# Substitutions in a nanobody against a RuvC-like resolvase

The target is a RuvC-like resolvase from Microbacterium. Its site combines an exposed loop near the N-terminus, the strands flanking it, and neighboring helices that carry hydrophobic and basic side chains.

Target sequence: MTILLSLDPGGTTGYSVWHYGVVTPLNLIEHGQIPGGLDGFVSWARGFQTRQHIDEIVAEDFVDDGRTVSPDVTPLLIKGAVIDRWSDSDVQITWQLNTYKAHADDILLKRVGFWFVGQEHARDSARHAIAYLKVRDHRPTMKRIWPPKPRTRTAAA

Starting nanobody: QVQLQESGGGLVQAGGSLRLSCTASGRLFDDYAMGWFRQAPGKDREFVAAIAESSDKTDNAGSVKGRFTISRDNAKNTVYLQMNSLKPEDTAVYYCAALNLLLPGLLTSFSYWGQGTQVTVSS

The predicted pose of the binder on its target:
Amino acid sequence: MTILLSLDPGGTTGYSVWHYGVVTPLNLIEHGQIPGGLDGFVSWARGFQTRQHIDEIVAEDFVDDGRTVSPDVTPLLIKGAVIDRWSDSDVQITWQLNTYKAHADDILLKRVGFWFVGQEHARDSARHAIAYLKVRDHRPTMKRIWPPKPRTRTAAA
Amino acid sequence: QVQLQESGGGLVQAGGSLRLSCTASGRLFDDYAMGWFRQAPGKDREFVAAIAESSDKTDNAGSVKGRFTISRDNAKNTVYLQMNSLKPEDTAVYYCAALNLLLPGLLTSFSYWGQGTQVTVSS
Repeated sequence: MTILLSLDPGGTTGYSVWHYGVVTPLNLIEHGQIPGGLDGFVSWARGFQTRQHIDEIVAEDFVDDGRTVSPDVTPLLIKGAVIDRWSDSDVQITWQLNTYKAHADDILLKRVGFWFVGQEHARDSARHAIAYLKVRDHRPTMKRIWPPKPRTRTAAA
Repeated sequence: QVQLQESGGGLVQAGGSLRLSCTASGRLFDDYAMGWFRQAPGKDREFVAAIAESSDKTDNAGSVKGRFTISRDNAKNTVYLQMNSLKPEDTAVYYCAALNLLLPGLLTSFSYWGQGTQVTVSS
């Protein structure tokens, strides 16, 4: 069984912790939001690492596409902190573009129970976790979130 | 739609072994991934192991990896948990459960549950 940490880095970082396996679909262990930018993230990560084993990290990557004169670099600083803390471990780290969130829209999150009321950034971390498993074609998760077409009413009668 | 009954629990000394069985009633047992969960007093239920519907693919919790083995016999509508090298920390009520992947929008891993069987590991 695999434990996945998903991160949406920012001035308030969203996070979610999941388990999944060969047989088991993506299941939520924990979610939350971390205020305080880089300093808040570093303090949280120190405590988190002592209490929660993880096998994998998926996180939104920082991209400067040149469209913003003075981009907020807080996500880039947090990317550096993630690399510093986990790159010398057995933890697999994956960076995803912000466009990966399109795999899991609001309707989907509400349907599957990952609509965390008042926690937009935690929801975005859930979108990244779902996209991460979708891109990998994780069959139990795909069947749970995008089930085959329902059987007709003759099967239900 | 599926009724599950566990058996094989009991008292065992640390380092000992037990084999749990879970028999399902219902014609669609082969359609379900099956799993074992446990609940110690004052704790939430935790995942132990799972096995796929039609294959020998399995998942284990890290705490039981290498000590517990899940298996199934679809002809007997039965899933097993072989527990070796038992520790006092393994003391719990053990539940059999069936995962219904055909239910859309459910995020719990398992939809049907047995009544549980007590396992007690003494030091």

Nothing here was measured; both the structures and the outcomes come from a prediction model. Numbering runs sequentially along each chain, without an antibody scheme.

At the start, the nanobody's CDR2 and nearby framework hold the target loop from Gly21 to Thr24, while CDR3 reaches toward the target's Val112, Lys143 and Arg144.

## Round 1: I51F

Ile51 in CDR2 only grazes the target's Val23. The predicted effect of I51F on binding is detrimental, and the starting design stays. The variant cannot be placed with confidence; perhaps the larger ring disturbs the shape of CDR2.

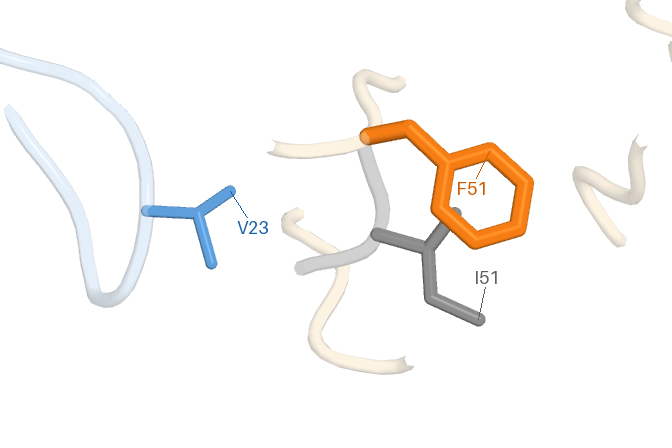
I51F beside Val23, with the old side chain in gray, the new one in orange and the target in blue. Only one of the repeated predictions is pictured each time, with dashes for its possible hydrogen bonds; the text goes by what most predictions agree on, which may be fewer bonds.

## Round 2: A52S

Ala52, next along CDR2, also just brushes the target's Val23. Next to the starting design, the A52S variant is predicted to bind better, so it is carried forward. Serine makes the same marginal contact, but the binder's Leu101 now rests against the target's Arg144, suggesting an indirect benefit.

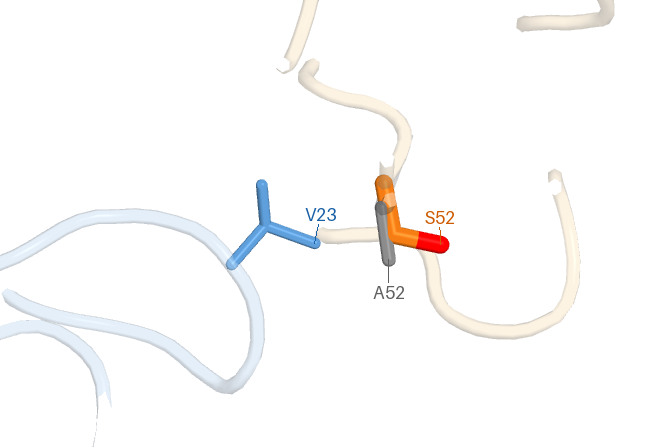
A52S beside the target's Val23.

## Round 3: L101Q

Leu101 in CDR3 lies against the target's Pro25, Lys143 and Arg144. The computed outcome of L101Q is a loss of binding, and leucine stays. No reliable complex emerges. An amide probably suits the proline ring and the aliphatic stems of lysine and arginine less well than leucine does.

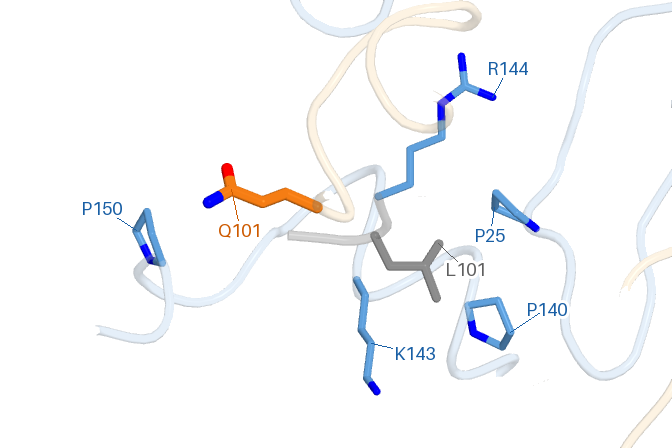
L101Q with the target's Pro25, Pro140, Lys143, Arg144 and Pro150.

## Round 4: T108F

Thr108 in CDR3 lightly touches the target's Asn27 and Phe114. Following T108F, the nanobody is expected to bind less tightly, so threonine is kept. The ring meets the target's His19, Thr24, Pro25 and Asn27, but the binder's Leu101 loses its packing against Arg144. The added bulk may shift CDR3 at a cost the new contacts cannot repay.

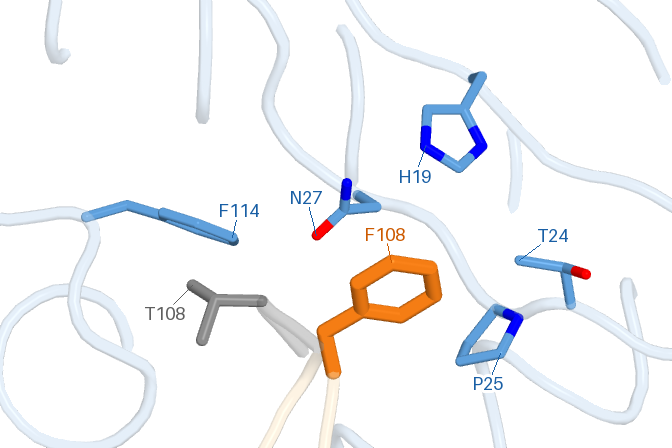
T108F among the target's His19, Thr24, Pro25, Asn27 and Phe114.

## Round 5: L107Y

Leu107 in CDR3 sits against the target's Phe114, Arg144 and Ile145. In the model, the binder with L107Y underperforms the best design so far and is dropped. Tyrosine lies against the target's His19 instead, and Arg144 trades packing with the binder's Leu101 for a hydrogen bond to its Ser109. The largely hydrophobic patch may accommodate the hydroxyl poorly.

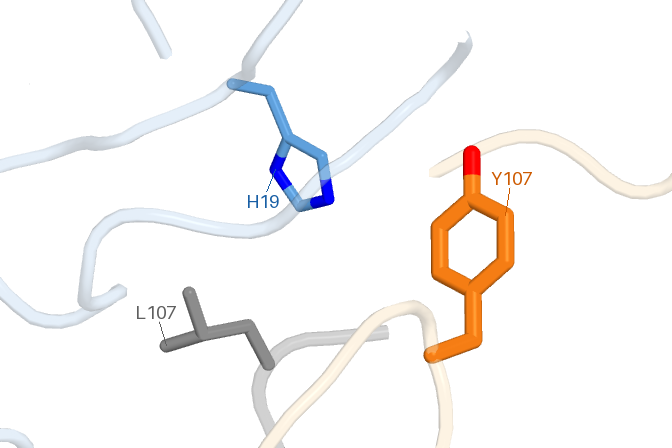
L107Y near the target's His19, with the old binder laid onto the new pose.

## Round 6: D59H

Asp59 in CDR2 nestles against the target's Gly21, Val22 and Val23. It hydrogen-bonds to the backbone of Val22, Val23 and Thr24, and to the Thr24 side chain. With D59H in place, predicted binding is far weaker, and aspartate stays. The model finds no convincing arrangement, probably because an imidazole cannot accept hydrogen bonds from a run of backbone amides as a compact carboxylate can.

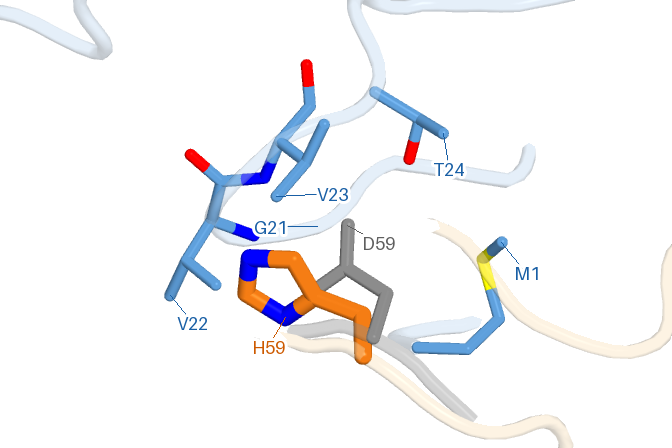
D59H laid onto the earlier design's pose, with the target's Met1 and Gly21 to Thr24.

## Round 7: D59F

The same aspartate, with its hydrogen bonds to the target loop, becomes phenylalanine. The modelled effect of D59F is strongly detrimental, and it is discarded. Again the placement is uncertain. Since polar and nonpolar rings both fare badly, the aspartate's size and hydrogen bonding are likely what this loop needs.

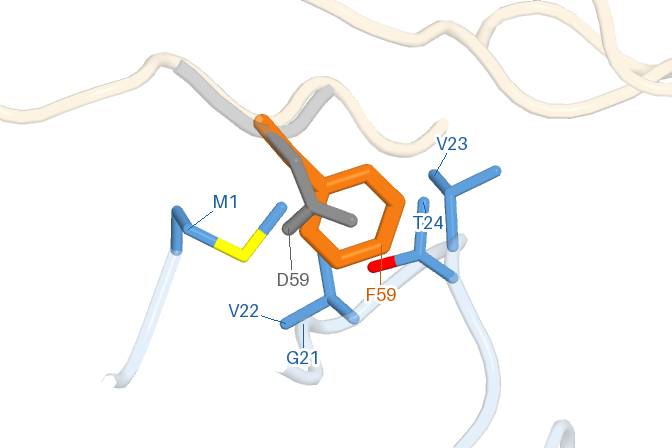
D59F laid onto the earlier design's pose, beside the target's Met1 and Gly21 to Thr24.

## Round 8: S111D

Ser111 in CDR3 has no consistent contact with the target. The S111D variant is predicted to bind better than the best design so far, and replaces it. Asp111 forms a salt bridge with the target's Arg144, which also gains packing from the binder's Leu99 and a hydrogen bond from its Asn100 backbone. The binder's Leu106 now meets the target's Val112. The charge pair plausibly steadies the arginine so that CDR3 can gather around it.

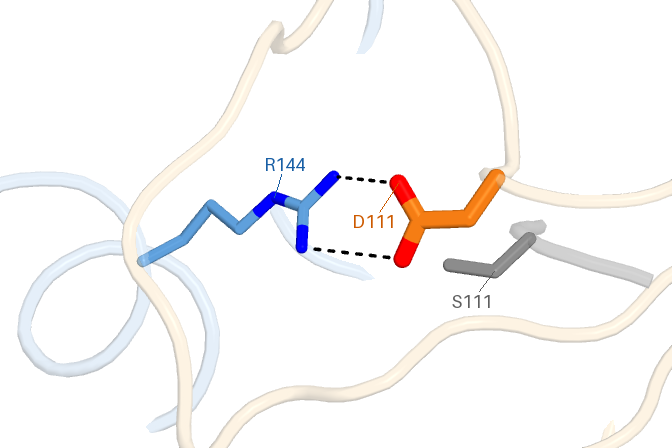
S111D with the target's Arg144.

## Round 9: A50H

Ala50 in CDR2 rests on the target's Val23. The predicted outcome of A50H is a large loss of binding, so alanine remains. The nanobody docks differently, with His50 against the target's Tyr100 and Val135 and hydrogen-bonded to that tyrosine. Presumably the original arrangement has no room for the ring.

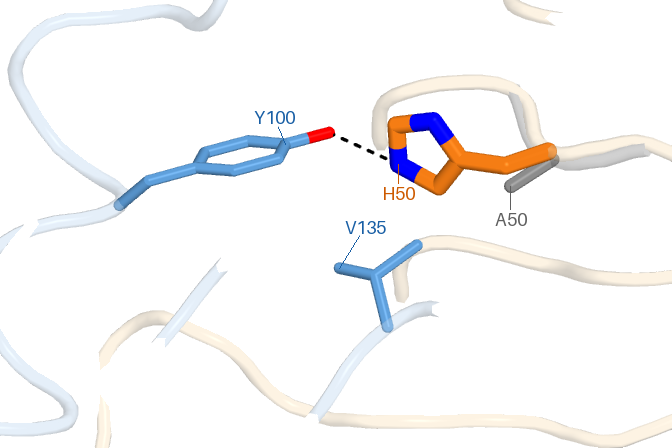
A50H with the target's Tyr100 and Val135, the old binder laid onto the new pose.

## Round 10: A50K

Lysine now replaces that alanine against the target's Val23. Following A50K, the nanobody is expected to bind far less tightly, and alanine again stays. No dependable binding mode appears. A flexible chain seems to fit as poorly as a ring, which points to a tight, nonpolar space.

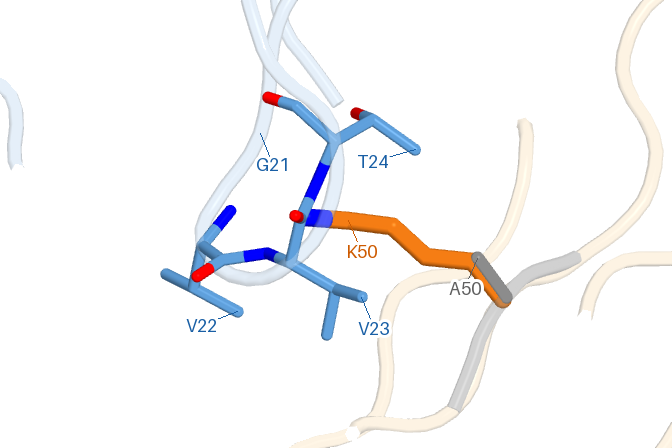
A50K laid onto the earlier design's pose, with the target's Gly21 to Thr24.

## Round 11: L107G

By now the binder's Leu107 touches the target's Pro25, Val112, Phe114, Arg144 and Ile145, and its backbone hydrogen-bonds to Asn27 and Val112. The binder with L107G outbinds the best design so far in the prediction, and is carried forward.

The Gly107 backbone bonds to both the backbone and side chain of the target's Arg144. The binder's Pro104 and Thr108 gain contact with the target's Pro148 and Pro25, respectively, while its Leu103 loses a bond to Arg144 and its Leu106 leaves Val112. Glycine's flexibility may let CDR3 settle differently, compensating for the lost packing.

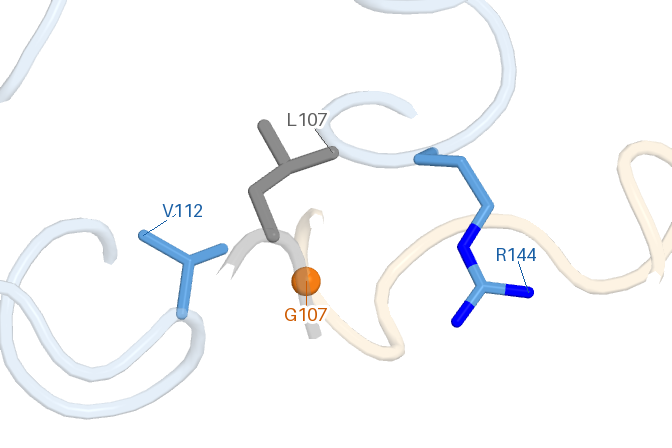
L107G with the target's Val112 and Arg144, the old binder laid onto the new pose.

## Round 12: D30S

Asp30 in CDR1 makes no lasting contact with the target. With D30S in place, computed binding is about the same, and the substitution is not adopted in this round. Serine finds no partner either, which probably explains the indifference.

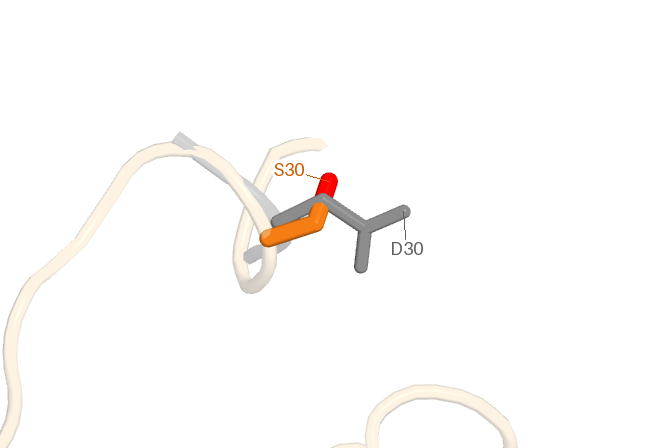
D30S, with no target residue close enough to draw.

## Round 13: S55G

Ser55 in CDR2 likewise has no steady partner on the target. The predicted effect of S55G is neutral, so serine stays. Glycine adds no contact, and CDR3 loses its packing against the target's Pro148 and some backbone bonds to Arg144, apparently at little cost.

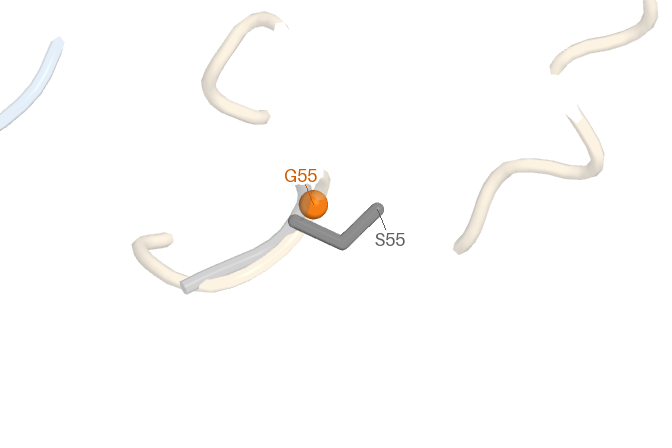
S55G, with the old binder laid onto the new pose and no target residue near enough to draw.

## Round 14: D30S, S109R and F110W

Asp30 remains clear of the target. In CDR3, the Ser109 backbone bonds to the target's Arg144, and Phe110 leans on the target's Thr24. The variant combining D30S, S109R and F110W is predicted to bind better, and all three are kept.

Ser30 stays out of contact, Arg109 retains the backbone bond, and Trp110 only skims Thr24, against which the binder's Phe47 no longer packs. These contacts do not explain the gain. D30S alone was neutral, and no single substitution can take the credit.

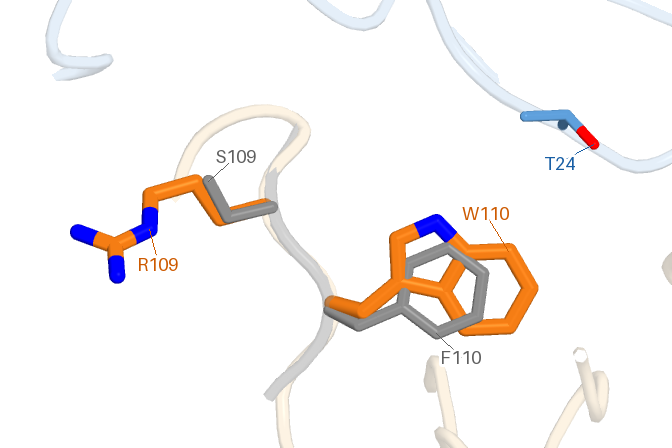
S109R and F110W with the target's Thr24.

## Round 15: G107F

The binder's Gly107 holds the target's Arg144 through its backbone alone. The computed outcome of G107F is improved binding, and it is kept.

The ring settles among the target's Trp18, Leu26, Val112, Phe114, Ile130, Thr141, Arg144 and Ile145, while its backbone pairs with those of Leu28 and Val112. The binder's Phe47 and Leu106 regain their packing, though its Asn100 and Leu101 let go of Arg144. Filling this hydrophobic pocket likely outweighs glycine's flexibility. Tyrosine's hydroxyl may have kept it out, although that substitution was made in an earlier design.

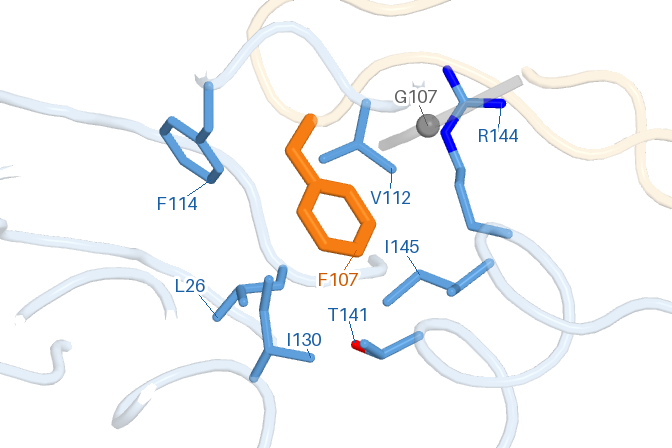
G107F among the target's Leu26, Val112, Phe114, Ile130, Thr141, Arg144 and Ile145, the old binder laid onto the new pose.

## The final design and what the target wants

The best design overall carries D30S, A52S, L107F, S109R, F110W and S111D. It is predicted to bind far better than the start, with a confidently modelled interface.

Final nanobody: QVQLQESGGGLVQAGGSLRLSCTASGRLFSDYAMGWFRQAPGKDREFVAAISESSDKTDNAGSVKGRFTISRDNAKNTVYLQMNSLKPEDTAVYYCAALNLLLPGLFTRWDYWGQGTQVTVSS

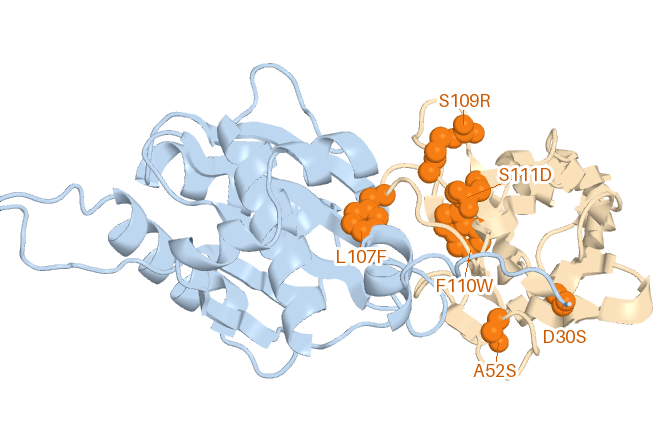
The final complex, with the target pale blue, the binder pale orange and the side chains that differ from the start as orange spheres.

The predictions favor a binder that grips both the loop and the helices. Against the target's Gly21 to Thr24, they favor aspartate at binder position 59 for its hydrogen bonds and a small alanine at 50, with Phe47 and Trp110 packing alongside. Serine is preferred to alanine at 52.

In CDR3, they favor phenylalanine at 107 for the hydrophobic pocket, although glycine also beats leucine, apparently by rearranging the loop. The target's Arg144 is best served by aspartate at 111, packing from the binder's Leu99, and hydrogen bonds from the CDR3 backbone.

The predictions disfavor rings at 59, large side chains at 50, phenylalanine at 51 or 108, glutamine at 101 and tyrosine at 107.